# A nanobody against a bacterial toxin-antitoxin repressor

The surface this nanobody covers is a stretch of helices and the strands beside them, where aromatic and aliphatic side chains lie among lysines and arginines. It belongs to a bacterial protein, the cytotoxic translational repressor of a toxin-antitoxin stability system. The effect of every mutation is inferred from predicted structures, so both structures and outcomes are computed rather than measured.

Target sequence: MPTWDQTDSFRRDLKSLTPQARAAFKRAIAHFVPDLKAGRFRKGLRVKKMAGHDNIWEITWADDGRATFQYGPAITEGEPHIVWRRIGTHDIFKQA

Starting nanobody: QVQLVESGGGLVQAGGSLRLSCAVSGRTVSELDFGWFRQAPGKEREFVAGIDSEGGEPYVADSAKGRFTISRDNAKNSVYLQMDSLKPEDTALYYCAAWDIILDPSEGRLIFYFYWGQGTQVTVSS

Backbone model:
């Protein structure tokens, strides 16, 4: 079974989302989980590696909604492990 | 506490059909997201089809698109995989899976739980 952790920044970002944004993100994660387990992401999630970073990936969960994660050392043998880094709107990522 | 029990596998001729069932206990099917995975001998387990609790469009992998349909029946607390136009390449052990995503905004927490059934064998003869 895949595992994940989250940064303190991600916790704070998540608390700042509107209820509508949280619902949209939850819907995207419902598709992300089986794809992570299968080791292959469907095109609709728009998962991509961030330019200039070897191990930071971006997922799209709404028109202006983005989240980033990285792969970490496996906690469960043979299963992927990720760390959620940031979540927010596209404008936040432009300024970061 | 969530239990998934698959049934409906068997031996079928190429071009035939099967309907797999996944009986769910411990939770209602409307509360969870569901999918079917399969594993052929010597191959990695692959995701075949999924259906979410929010009523979004079901997903079907390209290898099964147009041939397989996932659905749920709230009255029977079950999830189904209708498999039509079966091919020998569909021969595999088929697993029902469920996942529950918990987003707690007060704590800034995102957690998931993932549940597997024991699997049901589908064998398609040429």

Residues are numbered sequentially along each chain, with no antibody numbering scheme. The nanobody's CDR3 makes most of the starting contacts, joined by CDR2 and the framework. Each variant is built on the current lead and compared with it, beginning with the starting design.

## CDR3 beside the target's R22

What does P105->D do, at a CDR3 proline that rests against the target's R22? It is predicted to impair binding severely. The aspartate keeps that contact and adds a salt bridge to R22, while the nanobody's F37 loses touch with the target's K37. Proline restricts the backbone, and an exposed salt bridge may be poor compensation for a less well-defined loop.

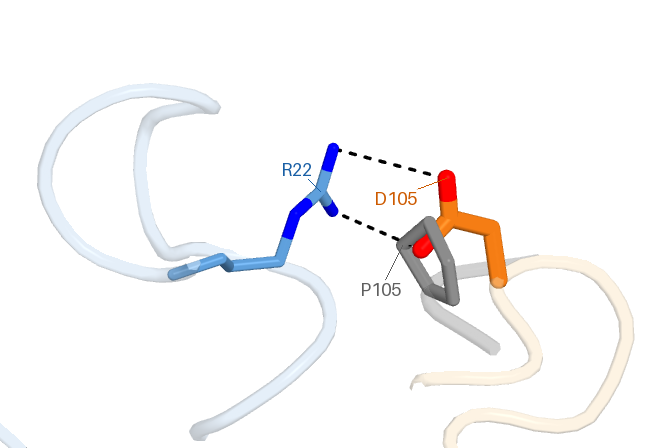
P105->D beside the target's R22, with the old side chain in gray, the new one in orange and target residues in blue. Only one of the repeated predictions is pictured each time, with dashes for its possible hydrogen bonds; the text follows the consensus of the predictions, so the two can differ.

How does P105->F fare, with an aromatic ring replacing the same proline next to the target's R22? This variant also scores far below the current lead. The phenylalanine reaches the target's L14 and K15 as well as R22. Since two very different replacements add interactions and still fall short, the proline's value probably lies in shaping the loop.

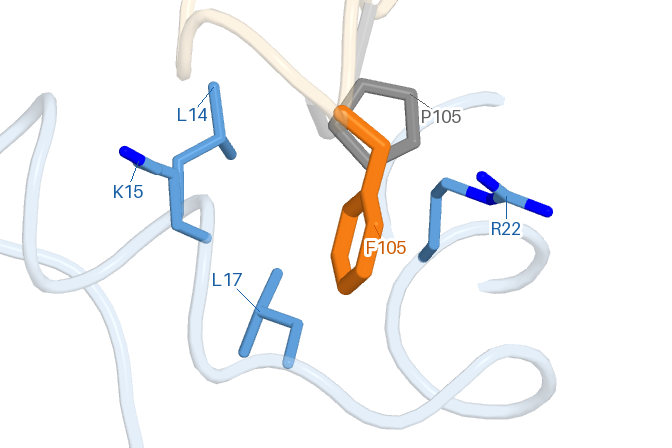
P105->F with the target's L14, K15, L17 and R22.

## The hydrophobic patch around the target's W4

What follows from I111->A, at a CDR3 isoleucine that only grazes the target's W4? The mutation is predicted to improve binding, and the variant becomes the current lead. Alanine is just as marginal to W4. Elsewhere, the nanobody's F37 gains contact with the target's A38 and its F114 with the target's K37, while its E54 leaves the target's R27. Trimming a little-used side chain may let the loop settle differently, though the local contacts do not explain the gain.

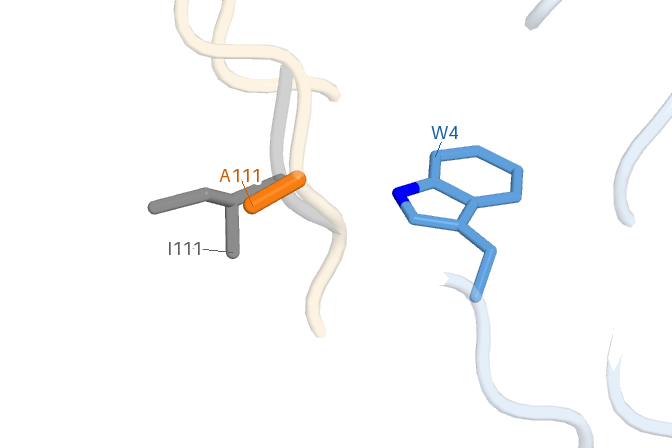
I111->A next to the target's W4.

What about L110->S? This CDR3 leucine nestles among the target's W4, F10, F25 and W84, and its backbone forms hydrogen bonds with the target's W4 and Q6. Serine is predicted to destabilize the complex greatly, and the nanobody can no longer be placed reliably. A small polar side chain would leave the aromatic pocket unfilled, probably removing an anchor for the loop.

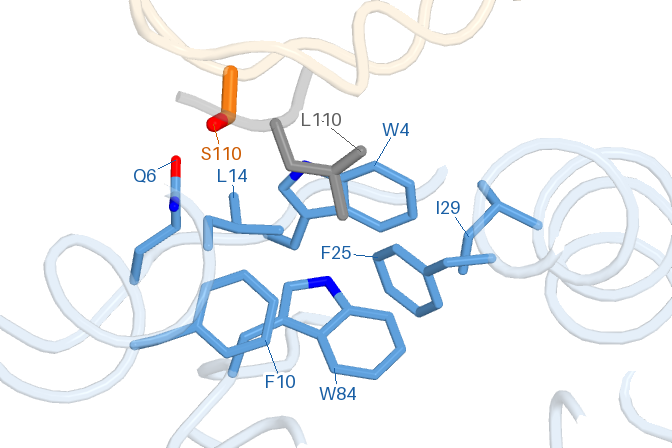
L110->S, with the variant laid onto the current lead's pose, among the target's W4, Q6, F10, L14, F25, I29 and W84.

How does the interface respond to F112->L, where the CDR3 phenylalanine lies against the target's P2, W4 and V33? The variant scores above the current lead and takes its place, carrying I111->A along. Leucine keeps the same partners. The nanobody's F114 now reaches the target's P2, although its F37 gives up the target's A38. A smaller, still hydrophobic side chain may fit this spot more comfortably and leave room for F114.

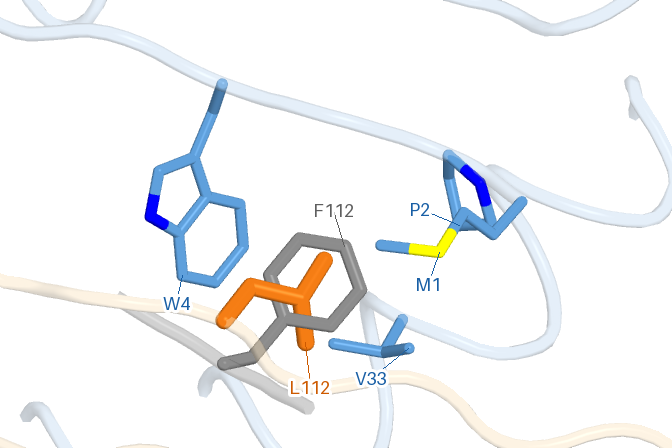
F112->L with the target's M1, P2, W4 and V33.

What is the effect of I101->F? The CDR3 isoleucine touches the target's W4, K26, I29 and A30, with a backbone hydrogen bond to K26. Here the prediction is a large loss of binding. Phenylalanine still meets K26 and I29, but the contacts with W4 and A30 disappear, as does the hydrogen bond. The ring is likely too bulky to let the backbone lie close against the helix.

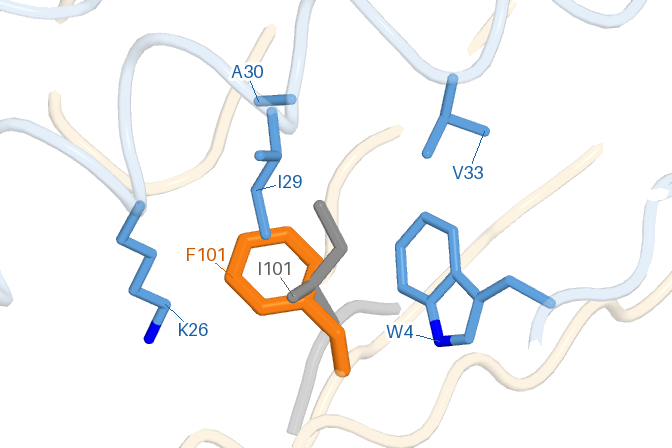
I101->F with the target's W4, K26, I29, A30 and V33.

What happens with L112->R, which puts a positive charge where the nanobody's leucine meets the target's P2, W4 and V33? The complex is predicted to be strongly destabilized, and no trustworthy arrangement of the two proteins emerges. Those nonpolar neighbors offer nothing to balance a charge, so covering arginine there would probably be costly.

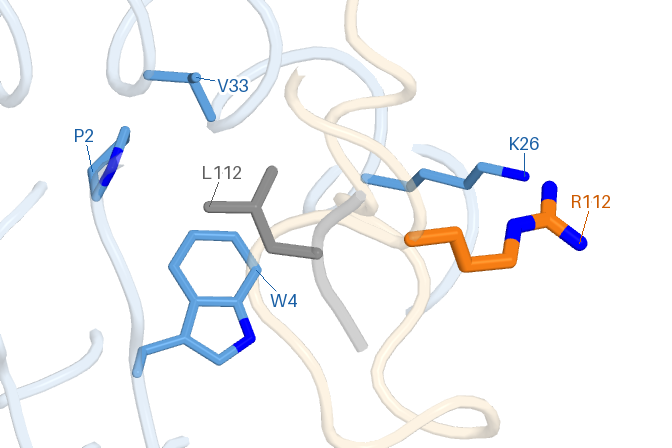
L112->R, with the variant laid onto the current lead's pose, near the target's P2, W4, K26 and V33.

And L112->V, a shorter hydrophobic side chain facing the same target residues, P2, W4 and V33? It scores below the current lead. Valine keeps W4 and V33 but misses P2, as does the nanobody's F114. The nanobody's L110 loses both its packing and its backbone hydrogen bond with the target's W4, while its L103 picks up the target's K26. Valine's short reach and branching near the backbone may unsettle this whole segment.

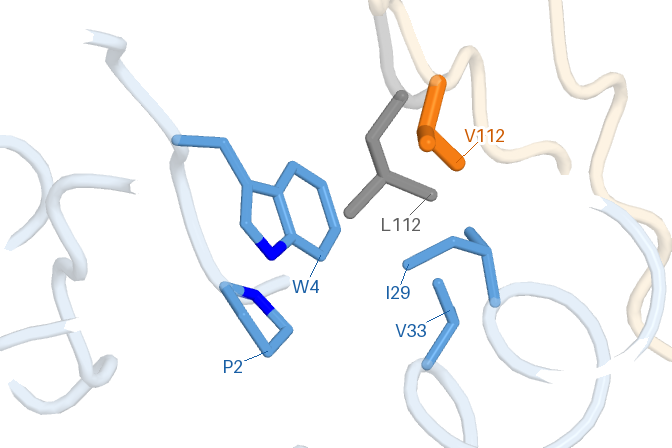
L112->V with the target's P2, W4, I29 and V33.

## Along CDR3, across helix and strand

Where does W99->R lead? This CDR3 tryptophan covers the target's V33 and P34 and forms a hydrogen bond with the backbone of the target's A30. Predicted binding is badly impaired, leaving the nanobody's position uncertain. Arginine can also donate hydrogen bonds, but it lacks the broad nonpolar ring and brings positive charge to a surface already rich in it. Either difference could matter.

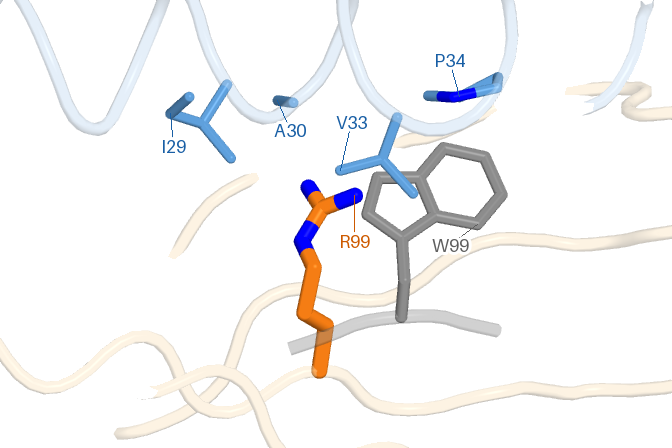
W99->R with the target's I29, A30, V33 and P34.

What comes of G108->D, at a CDR3 glycine whose backbone forms a hydrogen bond with the target's Q6? The variant scores far below the current lead. Aspartate makes a salt bridge with the target's K15, but the bond to Q6 is gone. Farther away, the nanobody's R45 loses the target's K37 and its salt bridge to the target's E79. Glycine may permit a backbone shape that aspartate cannot easily adopt.

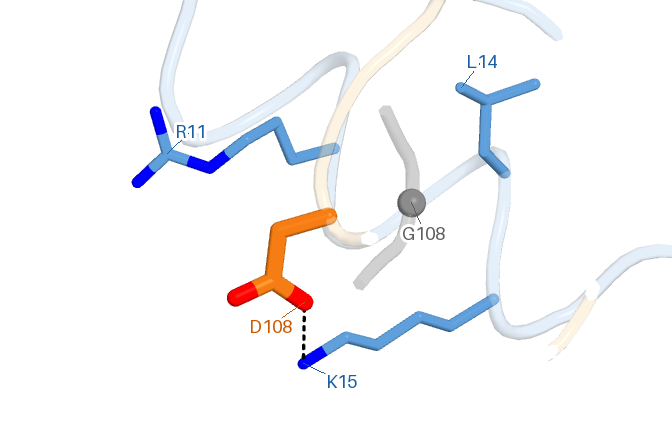
G108->D with the target's R11, L14 and K15.

How does L110->E play out? In the current lead, this nanobody leucine contacts the target's W4, F10, F25, I29 and W84, with backbone hydrogen bonds to W4 and Q6. Glutamate is predicted to destabilize the complex sharply. It merely brushes W4, and the nanobody's L103 shifts from the target's R22 toward F25 and K26. As with serine, the likely cause is a polar group that cannot stand in for leucine in a hydrophobic pocket.

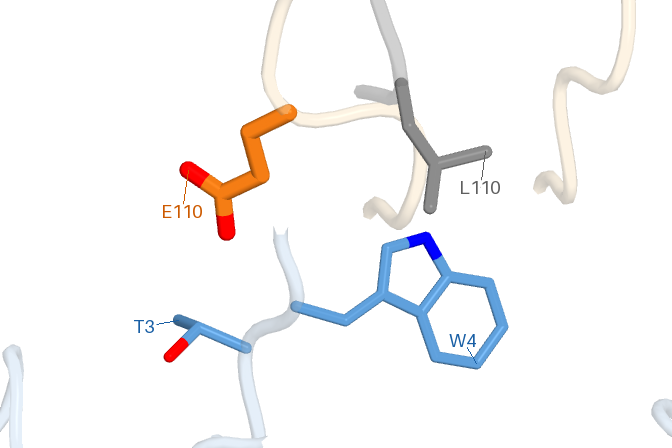
L110->E near the target's T3 and W4, with the earlier nanobody laid onto the new pose.

## Around the target's A30 and V33

What does D33->E change, at a CDR1 aspartate that makes only glancing contact with the target's A30? Although the charge is the same, the mutation is predicted to impair binding greatly. Glutamate now sits against A30, and the nanobody's I101 no longer does. The nanobody's R45 also loses the target's K37 and E79. The longer side chain may crowd CDR3 away from the helix.

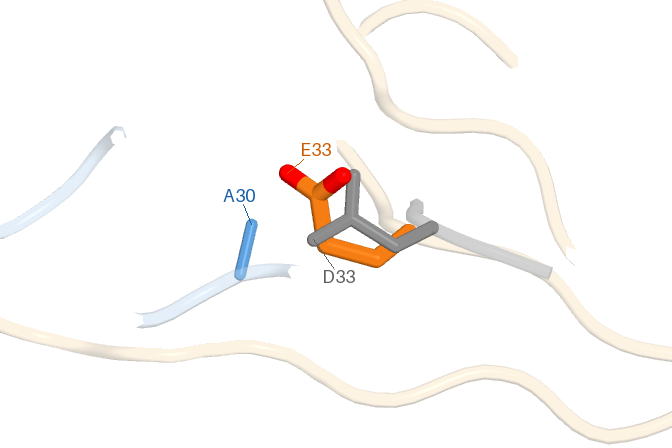
The nanobody's D33->E beside the target's A30.

What of L112->D, which offers a negative charge to the target's P2, W4 and V33 in place of the nanobody's leucine? It scores far below the current lead, and the prediction gives no dependable placement. Together with the arginine variant, this suggests that the nonpolar patch disfavors charge of either sign.

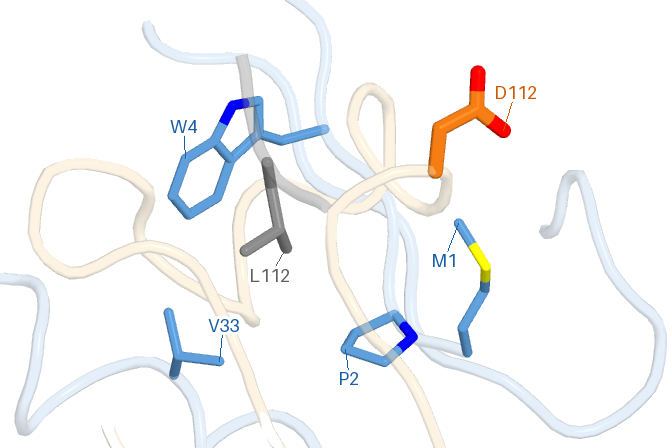
L112->D, with the variant laid onto the current lead's pose, near the target's M1, P2, W4 and V33.

How does L112->M compare, with a flexible, unbranched side chain replacing the leucine against the target's P2, W4 and V33? Methionine is predicted to impair binding, though less than the charged residues do. It holds W4 and V33 but not P2, and the nanobody's R45 parts from the target's K37 and E79. Hydrophobic character seems to preserve the docking, while leucine's shape probably gives the closer fit.

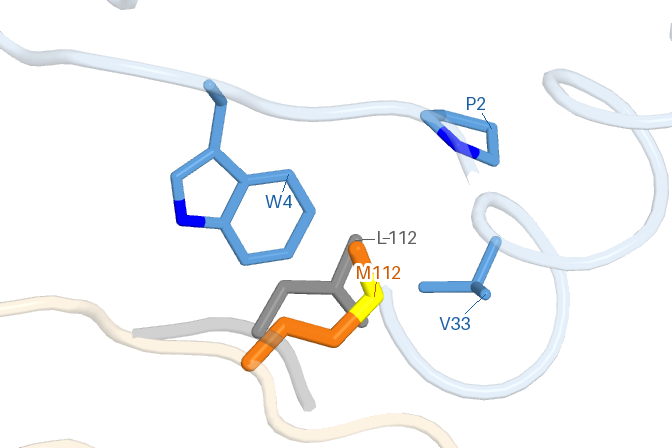
L112->M with the target's P2, W4 and V33.

## The flanks of the interface

What results from Y59->Q, where the CDR2 tyrosine leans on the target's R42? The variant scores below the current lead. Glutamine turns instead to the target's H31, touching it and forming a hydrogen bond, while the nanobody's F114 loses the target's P2 and K37. Aromatic rings pair well with arginine, and the new hydrogen bond apparently does not make up for that contact.

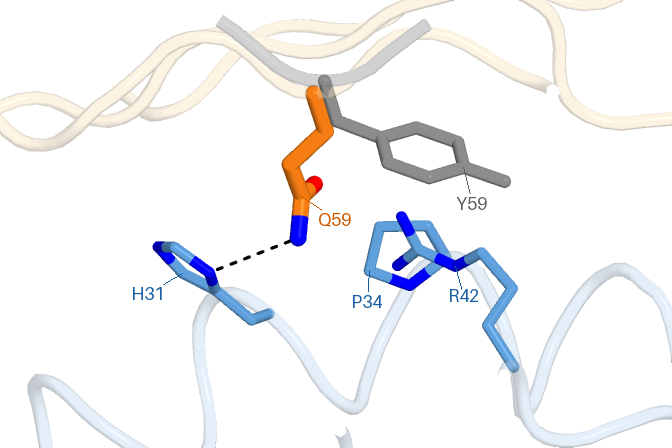
Y59->Q with the target's H31, P34 and R42.

What does L103->N bring, at a CDR3 leucine lying against the target's L14 and R22? A large destabilization is predicted, and the nanobody has no well-defined position on the target. Asparagine is close to leucine in size but polar, so it is probably a poor partner for L14 and the hydrocarbon stem of R22.

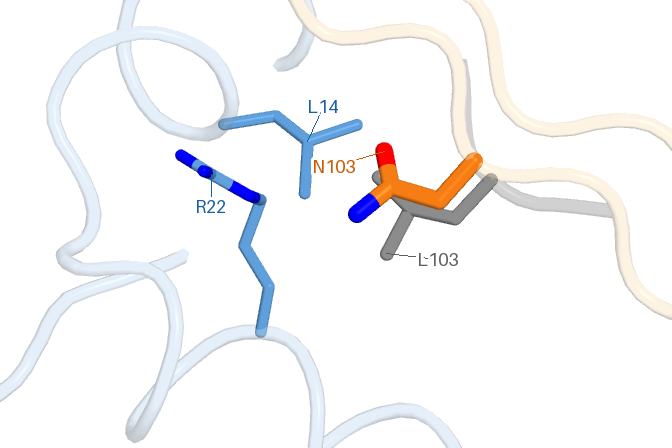
L103->N with the target's L14 and R22.

## What this target favors

The best design overall carries I111->A and F112->L. It scores above the starting nanobody, and its interface is predicted with confidence.

Final nanobody: QVQLVESGGGLVQAGGSLRLSCAVSGRTVSELDFGWFRQAPGKEREFVAGIDSEGGEPYVADSAKGRFTISRDNAKNSVYLQMDSLKPEDTALYYCAAWDIILDPSEGRLALYFYWGQGTQVTVSS

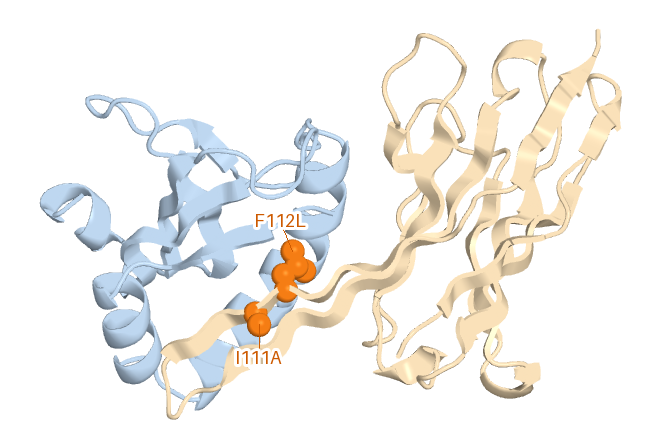
The whole final complex, with the target in pale blue, the nanobody in pale orange and the side chains that differ from the start as orange spheres.

The predictions favor a CDR3 that lays well-fitted hydrophobic side chains across the target. The nanobody's L110 fills the pocket formed by the target's W4, F10, F25, I29 and W84. Its W99 covers the target's V33 and P34, its I101 fits against the helix bearing K26 to A30, and its L103 meets the target's L14 and R22. At nanobody position 112, leucine is preferred to phenylalanine, valine and methionine, and alanine is preferred to isoleucine at 111.

Around this core, the predictions favor keeping the nanobody's P105 and G108, probably for loop shape, along with the short D33 and the aromatic Y59. They argue against polar or charged residues at the hydrophobic positions and against extra bulk at 101. They also discourage trading the loop's proline or glycine for a salt bridge, however inviting the target's lysines and arginines look.